The binder covered a patch of helices and connecting loops on the target, a bacterial co-chaperone DjlA N-terminal domain-containing protein. Nonpolar side chains lay there alongside polar and charged ones.

Target sequence: MTDIQFSTDDEIDNAIRAVLCAAFCAEDAEELRRVVRLRLPSAPTPVQIVDAVCAELRWRGRLEFEEQRRLQAAQVLAAFFDLPTSEREAISLMGAV

Starting design, a 78-residue minibinder: MSIREFIRRAAALVRRSSGASPRFRELLKLILRAAISGLRERIEAPARRGDTSPEARRRRIIYEAHIREAERLVRRLD

Predicted structure:
């Protein structure tokens, strides 16, 4: 269990985008992001975000190599929270659409 | 967001990374390596199904170019 939580809608959206784009390489990432967002509470943890992405992809029959992909996604999100605020903002622009 | 746009944004961040913390650079490498892994799998799955259509071949060429660019960006971060 982690004590890290995403606190803004923009941070949550960018975290979902990073997982979908980088770990799952989803070309329909914006459509999936909106649906995944509905699976999440208002202040999700990184684990909850990864779980929601995996649940949505599993439901759609698109989940492959789940253990490896979960590890990659968790590492991305954990590293995101280790950054100073200015660097977190720079990474977040990468996922903004 | 398209994979092309994702790579473009990653390249911009790599160019801005010279003054960034080592942790920022490591995160960017981790993100790029994850994308490379996903792109490789997307090339392998159609090939495994025997999809030899011109569209599948065209997509493979595009994805391979994206992989090469992402690998180049990882090297710049090292």
């Amino acid at each position: 269990m982690t004590d890290i939580q995403f606190s803004t809608d923009d941070e949550i959206d960018n975290a979902i985008r990073a997982v979908l784009c980088a770990a799952f390489c989803a070309e329909d990432a914006e459509e999936l992001r909106r649906v995944v967002r509905l699976r999440l509470p208002s202040a999700p943890t990184p684990v909850q975000i990864v779980d929601a992405v995996c649940a949505e992809l599993r439901w759609r029959g698109r989940l492959e190599f789940e253990e490896q992909r979960r590890l990659q996604a968790a590492q991305v999100l954990a590293a995101f929270f280790d950054l100073p605020t200015s660097e977190r903002e720079a990474i977040s622009l990468m996922g903004a659409v | 967001m398209s994979i092309r746009e994702f790579i473009r944004r990653a390249a911009a961040l790599v160019r801005r990374s010279s003054g960034a913390s080592p942790r920022f650079r490591e995160l960017l490498k981790l993100i790029l390596r994850a994308a490379i892994s996903g792109l490789r799998e997307r090339i392998e799955a159609p090939a495994r199904r025997g999809d030899t259509s011109p569209e599948a071949r065209r997509r493979r060429i595009i994805y391979e170019a994206h992989i090469r660019e992402a690998e180049r960006l990882v090297r710049r971060l090292d």

All structures and binding effects described here were computed, and none was tested by experiment. Each mutant was made from the best design up to that point, called the reference, and compared with it. Substitutions always refer to the binder.

## R9E/L39Y

R9E/L39Y left predicted binding about the same. The mutant reversed a charge in helix 1 and added an aromatic ring in helix 2. Neither it nor the starting design could be placed reliably on the target, so no contacts could be compared.

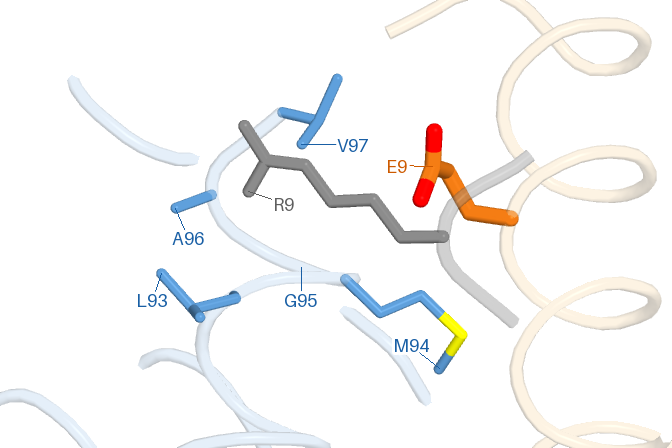
R9E near target Leu93 to Val97, with the old side chain in gray, the new one in orange and target residues in blue. Here and below, any dashes link polar atoms that lie close in one sampled model; the discussion ignores those that don't recur across predictions.

## S21F/R42Q

With S21F/R42Q, the modelled interaction got weaker. A small polar loop residue became bulky and hydrophobic, while helix 2 lost a positive charge. Placement stayed uncertain, and the effects of the two substitutions could not be separated.

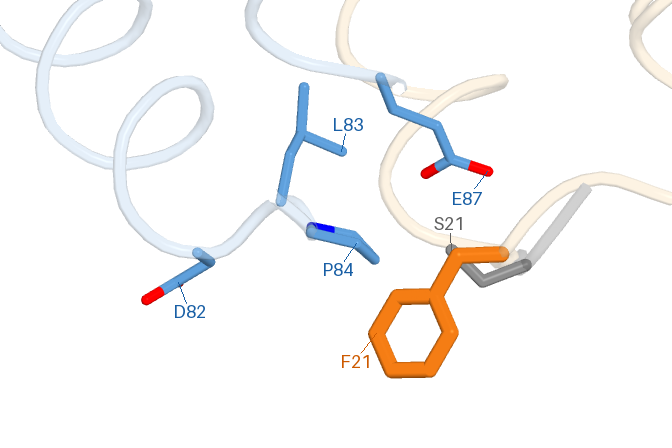
S21F near target Asp82, Leu83, Pro84 and Glu87.

## L27D

L27D made a poorer predicted binder. Aspartate is costly to bury and suits a helix less than leucine does. Either could have mattered in helix 2, but there was no dependable model of the complex to check.

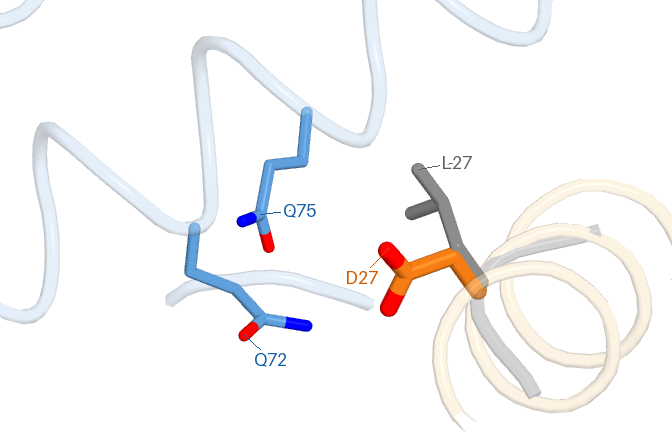
L27D near target Gln72 and Gln75, with the old binder laid onto the new pose.

## S21H

S21H made no appreciable difference to predicted binding. The binder's loop apparently tolerated a larger polar ring, although with the binding mode still unsettled this said little about the interface.

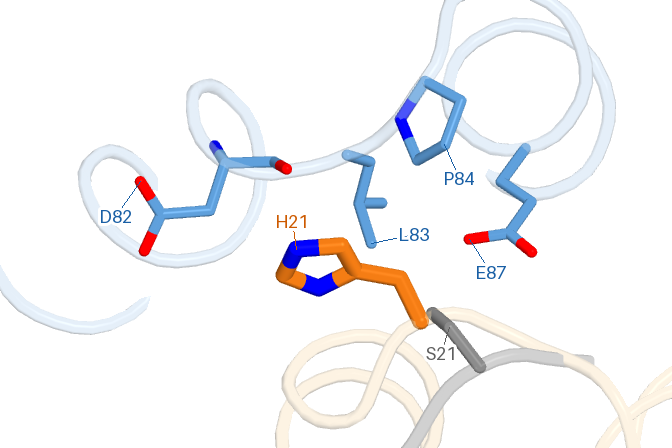
S21H near target Asp82, Leu83, Pro84 and Glu87.

## R9W

The R9W mutant was a poorer predicted binder. A rigid aromatic side chain replaced a flexible, charged one in helix 1, and no trustworthy contacts were available to explain the decline. The starting design remained the reference.

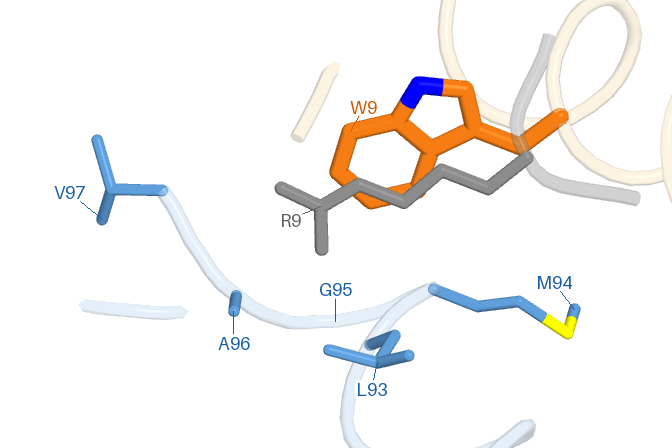
R9W near target Leu93 to Val97.

## I3K

I3K strengthened the modelled interaction and became the reference. The binder now had a credible position on the target, with its Lys3, early in helix 1, lying against target Phe24. Lysine can rest its hydrocarbon stem on a ring while keeping its charge exposed, which may have suited a loop that also held the acidic target Glu27.

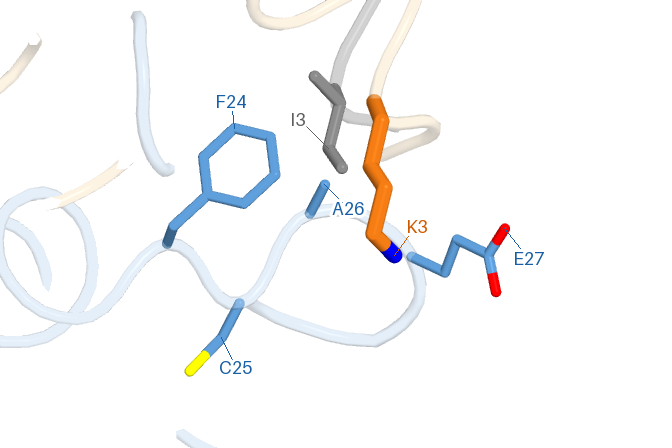
I3K beside target Phe24, Cys25, Ala26 and Glu27.

## G38V

G38V gave a better predicted binder and was carried forward. In helix 2, binder Gly38 had only grazed target Arg69, whereas valine packed against both that residue and target Phe24. Binder Phe6 also gained contact with target Ala26. The branched side chain probably filled space that glycine had left empty.

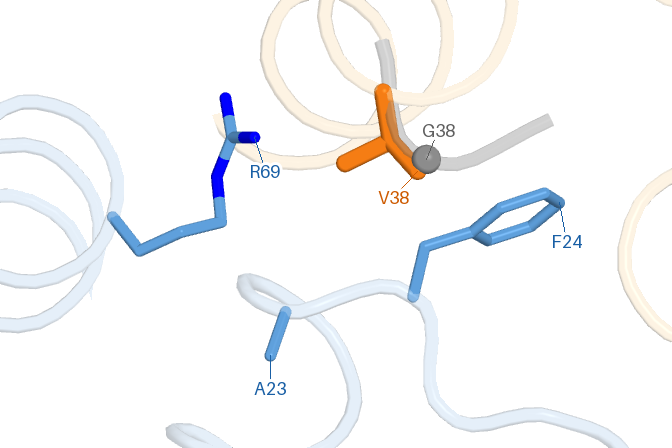
G38V beside target Ala23, Phe24 and Arg69.

## L28K

After L28K, the modelled interaction was far weaker. Binder Leu28, in helix 2, had rested on target Met94, and with lysine the binder no longer had a well-defined placement. A charge was probably unwelcome against this nonpolar surface.

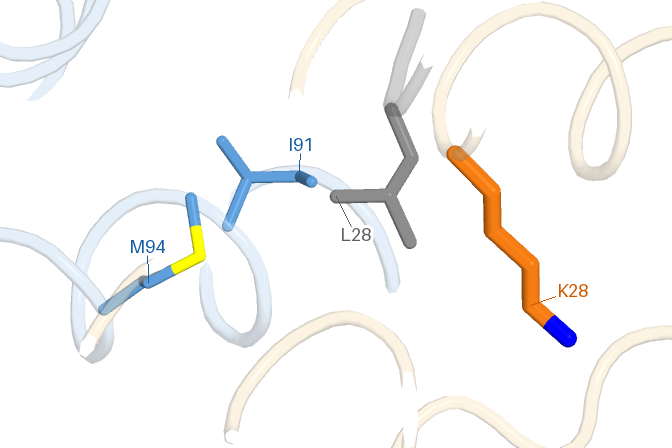
L28K near target Ile91 and Met94, with the mutant laid onto the earlier design's pose.

## A10V/P46A

A10V/P46A was a better predicted binder, and both substitutions were kept. In helix 1, valine turned a marginal contact with target Met94 into real packing. Binder position 46 had no consistent target contact either way, though removing proline may have steadied helix 2. Neither substitution could be credited alone.

Elsewhere, binder Arg23 gained a salt bridge to target Asp82, while binder Lys3 lost one to target Glu27. Binder Phe24 and Leu27 drew away from target Ile91 and Leu83, respectively.

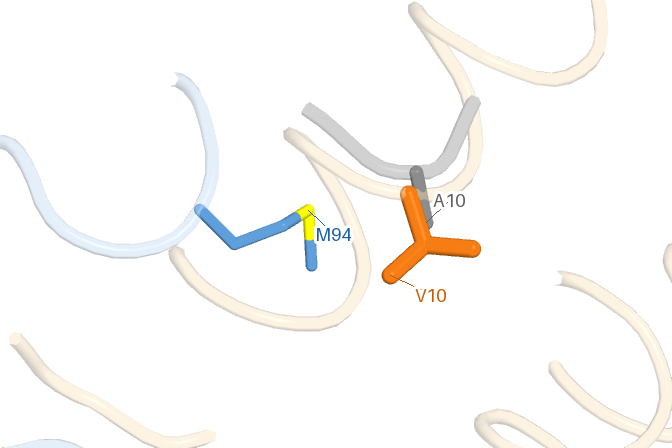
A10V beside target Met94.

## R23F

R23F produced a much poorer predicted binder. From helix 2, binder Arg23 had lain against target Asp82, pairing with its charge and hydrogen bonding to its backbone. Phenylalanine could supply neither polar interaction, which likely explained why the complex became uncertain.

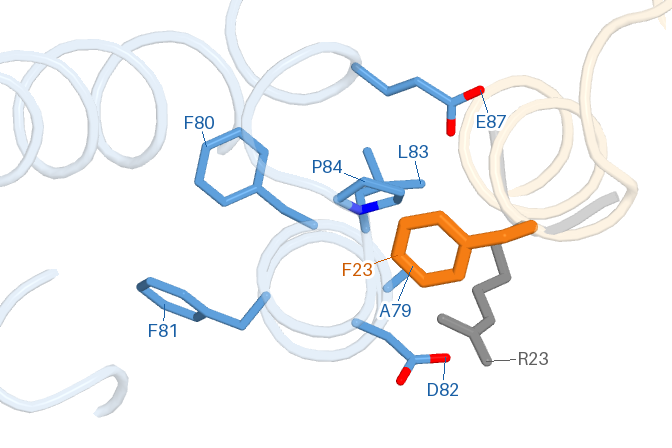
R23F near target Ala79 to Pro84 and Glu87, with the mutant laid onto the earlier design's pose.

## R9M

The modelled interaction got weaker with R9M. Binder Arg9 had hydrogen bonded to the backbone of target Leu93 and Ala96, and methionine instead packed on target Cys21, Leu93 and Met94. Binder Ala12 and Phe24 picked up nonpolar contacts, but binder Ser21 and Phe24 lost contacts with target Glu87, as did binder Leu13 with target Met94. The new packing apparently did not repay these losses.

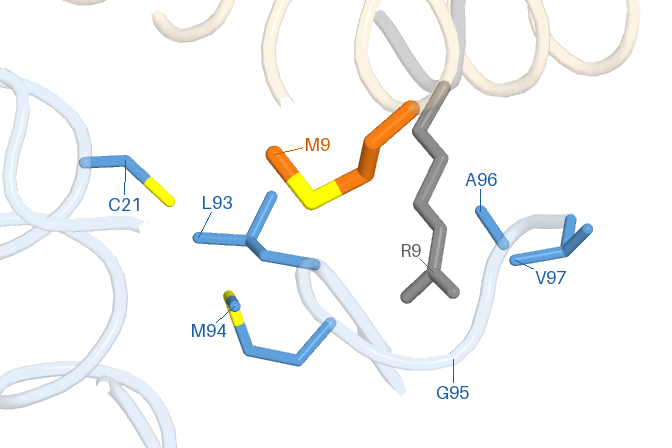
R9M beside target Cys21 and Leu93 to Val97.

## F24S

F24S weakened the modelled interaction greatly. The ring of binder Phe24, in helix 2, had covered target Leu83, Glu87 and Ala90. Serine was presumably too small and polar to fill that space, and the mutant could not be positioned with confidence.

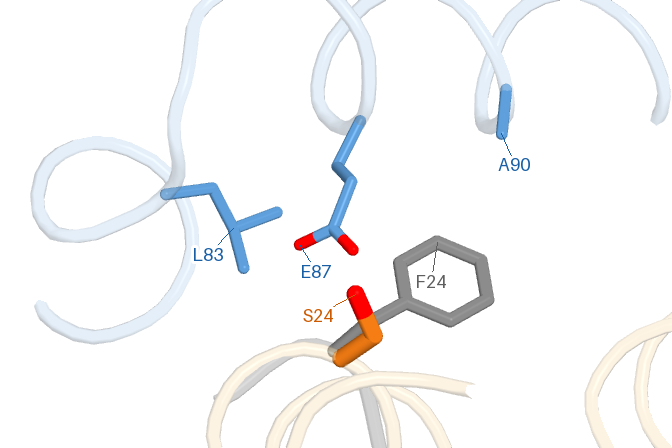
F24S near target Leu83, Glu87 and Ala90, with the mutant laid onto the earlier design's pose.

## A70L

A70L yielded a better predicted binder and became the reference. In helix 3, alanine had made no lasting target contact, and leucine only brushed target Phe24. The benefit may have been indirect: binder Lys3 now packed on target Ala26, and binder Phe24 and Leu27 regained target Ile91 and Leu83. Binder Arg9 gave up its hydrogen bond to target Leu93.

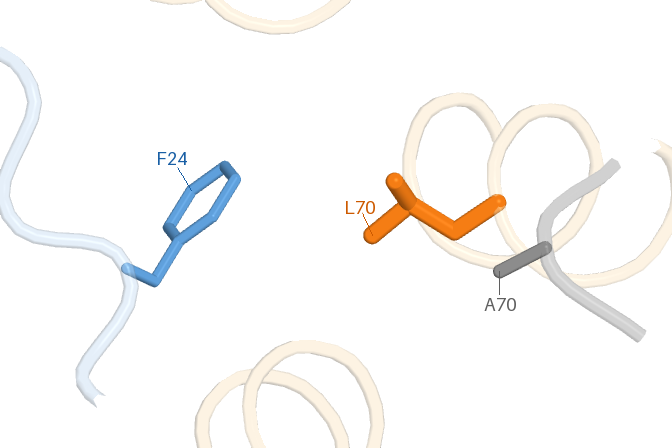
A70L beside target Phe24.

## A35S

The A35S mutant was a far poorer predicted binder. Binder Ala35, in helix 2, had packed on target Phe24 and sat close enough for a backbone-to-backbone hydrogen bond with target Ala22. Serine lost both and only skimmed target Cys21 and Ala22. The binder's N-terminus shifted too, with its Lys3 leaving target Phe24 and Ala26 for Cys25. Even a hydroxyl seemed too much for this tight, nonpolar spot.

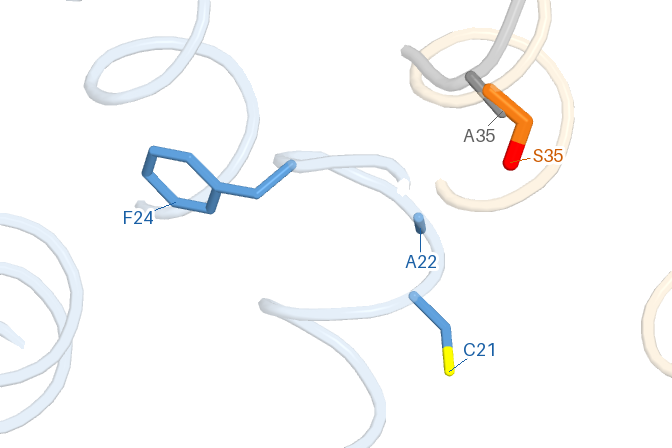
A35S beside target Cys21, Ala22 and Phe24.

## R33E

With R33E the modelled interaction got stronger, and the substitution was retained. In helix 2, arginine had had no steady partner on the target, and glutamate made only glancing contact with target Gln72, so local contacts did not explain the gain. Farther off, binder Met1 and Phe6 settled onto target Met94, and the same Met1 formed a backbone hydrogen bond with target Glu27. Binder Phe24, Leu27 and Ile31 each lost some packing.

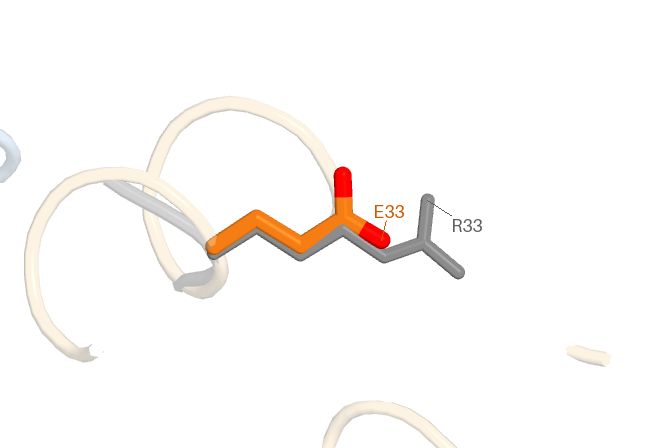
R33E, with no target residue close enough to be drawn.

## R9L

R9L left the modelled interaction much weaker, with no reliable binding mode. In the reference, binder Arg9 packed on target Leu93 and Met94 and hydrogen bonded to the backbone of target Leu93 and Ala96. Leucine, like methionine, has no side-chain donor, suggesting that nonpolar contact alone was insufficient. The earlier neutral result with glutamate had come alongside another substitution, before the binder had a defined position.

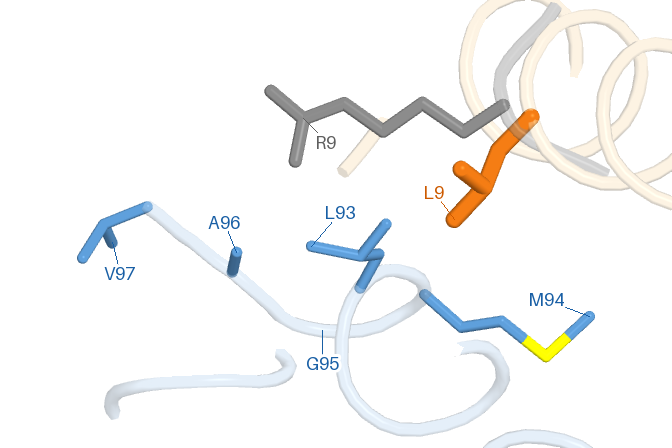
R9L near target Leu93 to Val97.

## A35D

A35D also made a much poorer predicted binder. Aspartate lay against target Cys25, giving up alanine's packing on target Phe24 and its backbone bond to target Ala22. Binder Met1 and Lys3 lost contacts with the same target loop, although binder Phe24 and Ile31 recovered some packing elsewhere. As with serine, a larger and more polar group probably prevented close approach.

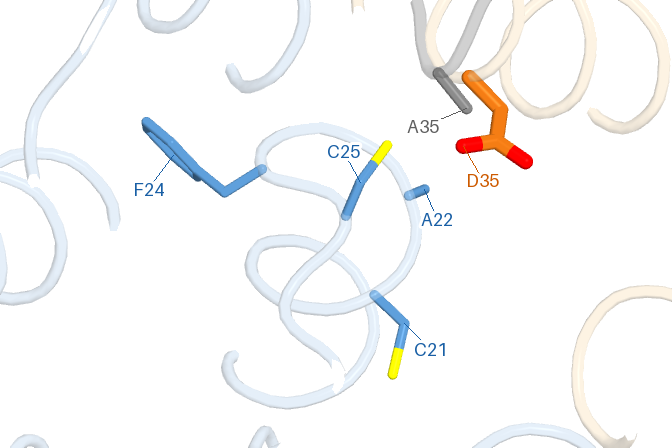
A35D beside target Cys21, Ala22, Phe24 and Cys25.

## The resulting design

The best design was I3K/A10V/R33E/G38V/P46A/A70L. It was a far better predicted binder than the starting design and had a confidently modelled interface.

Final sequence: MSKREFIRRVAALVRRSSGASPRFRELLKLILEAAISVLRERIEAAARRGDTSPEARRRRIIYEAHIRELERLVRRLD

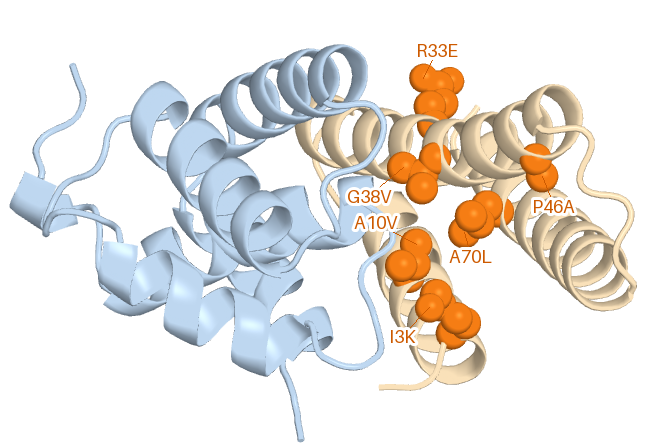
The whole final complex, with the target in pale blue, the binder in pale orange and the side chains that differ from the start as orange spheres.

## What this target wanted

The predictions favored hydrophobic cover for target Phe24 and Met94. Binder Lys3, Phe6, Ala35, Val38 and Leu39 gathered around the target's ring, while binder Met1, Phe6, Val10 and Leu13 lay on its methionine. Between the target's helices and loops, binder Phe24 supplied a large aromatic group, and binder Leu27 and Ile31 added aliphatic packing around target Val76. Binder position 35 did best with a small, nonpolar alanine.

The models also favored long, positively charged side chains at particular sites: binder Arg9 for the backbone of target Leu93 and Ala96, Arg23 for target Asp82, and Lys3 for target Glu27. Binder Arg42 paired with target Glu64, and binder Ser21 and Ser37 added hydrogen bonds, though the value of these contacts was not isolated. Alanine at binder position 46, leucine at 70 and glutamate at 33 accompanied predicted gains with little or no direct contact.

The predictions argued against hydrophobic replacements for binder Arg9 or Arg23, a small polar residue in place of binder Phe24, a charge in place of binder Leu27 or Leu28, and added size and polarity at binder Ala35.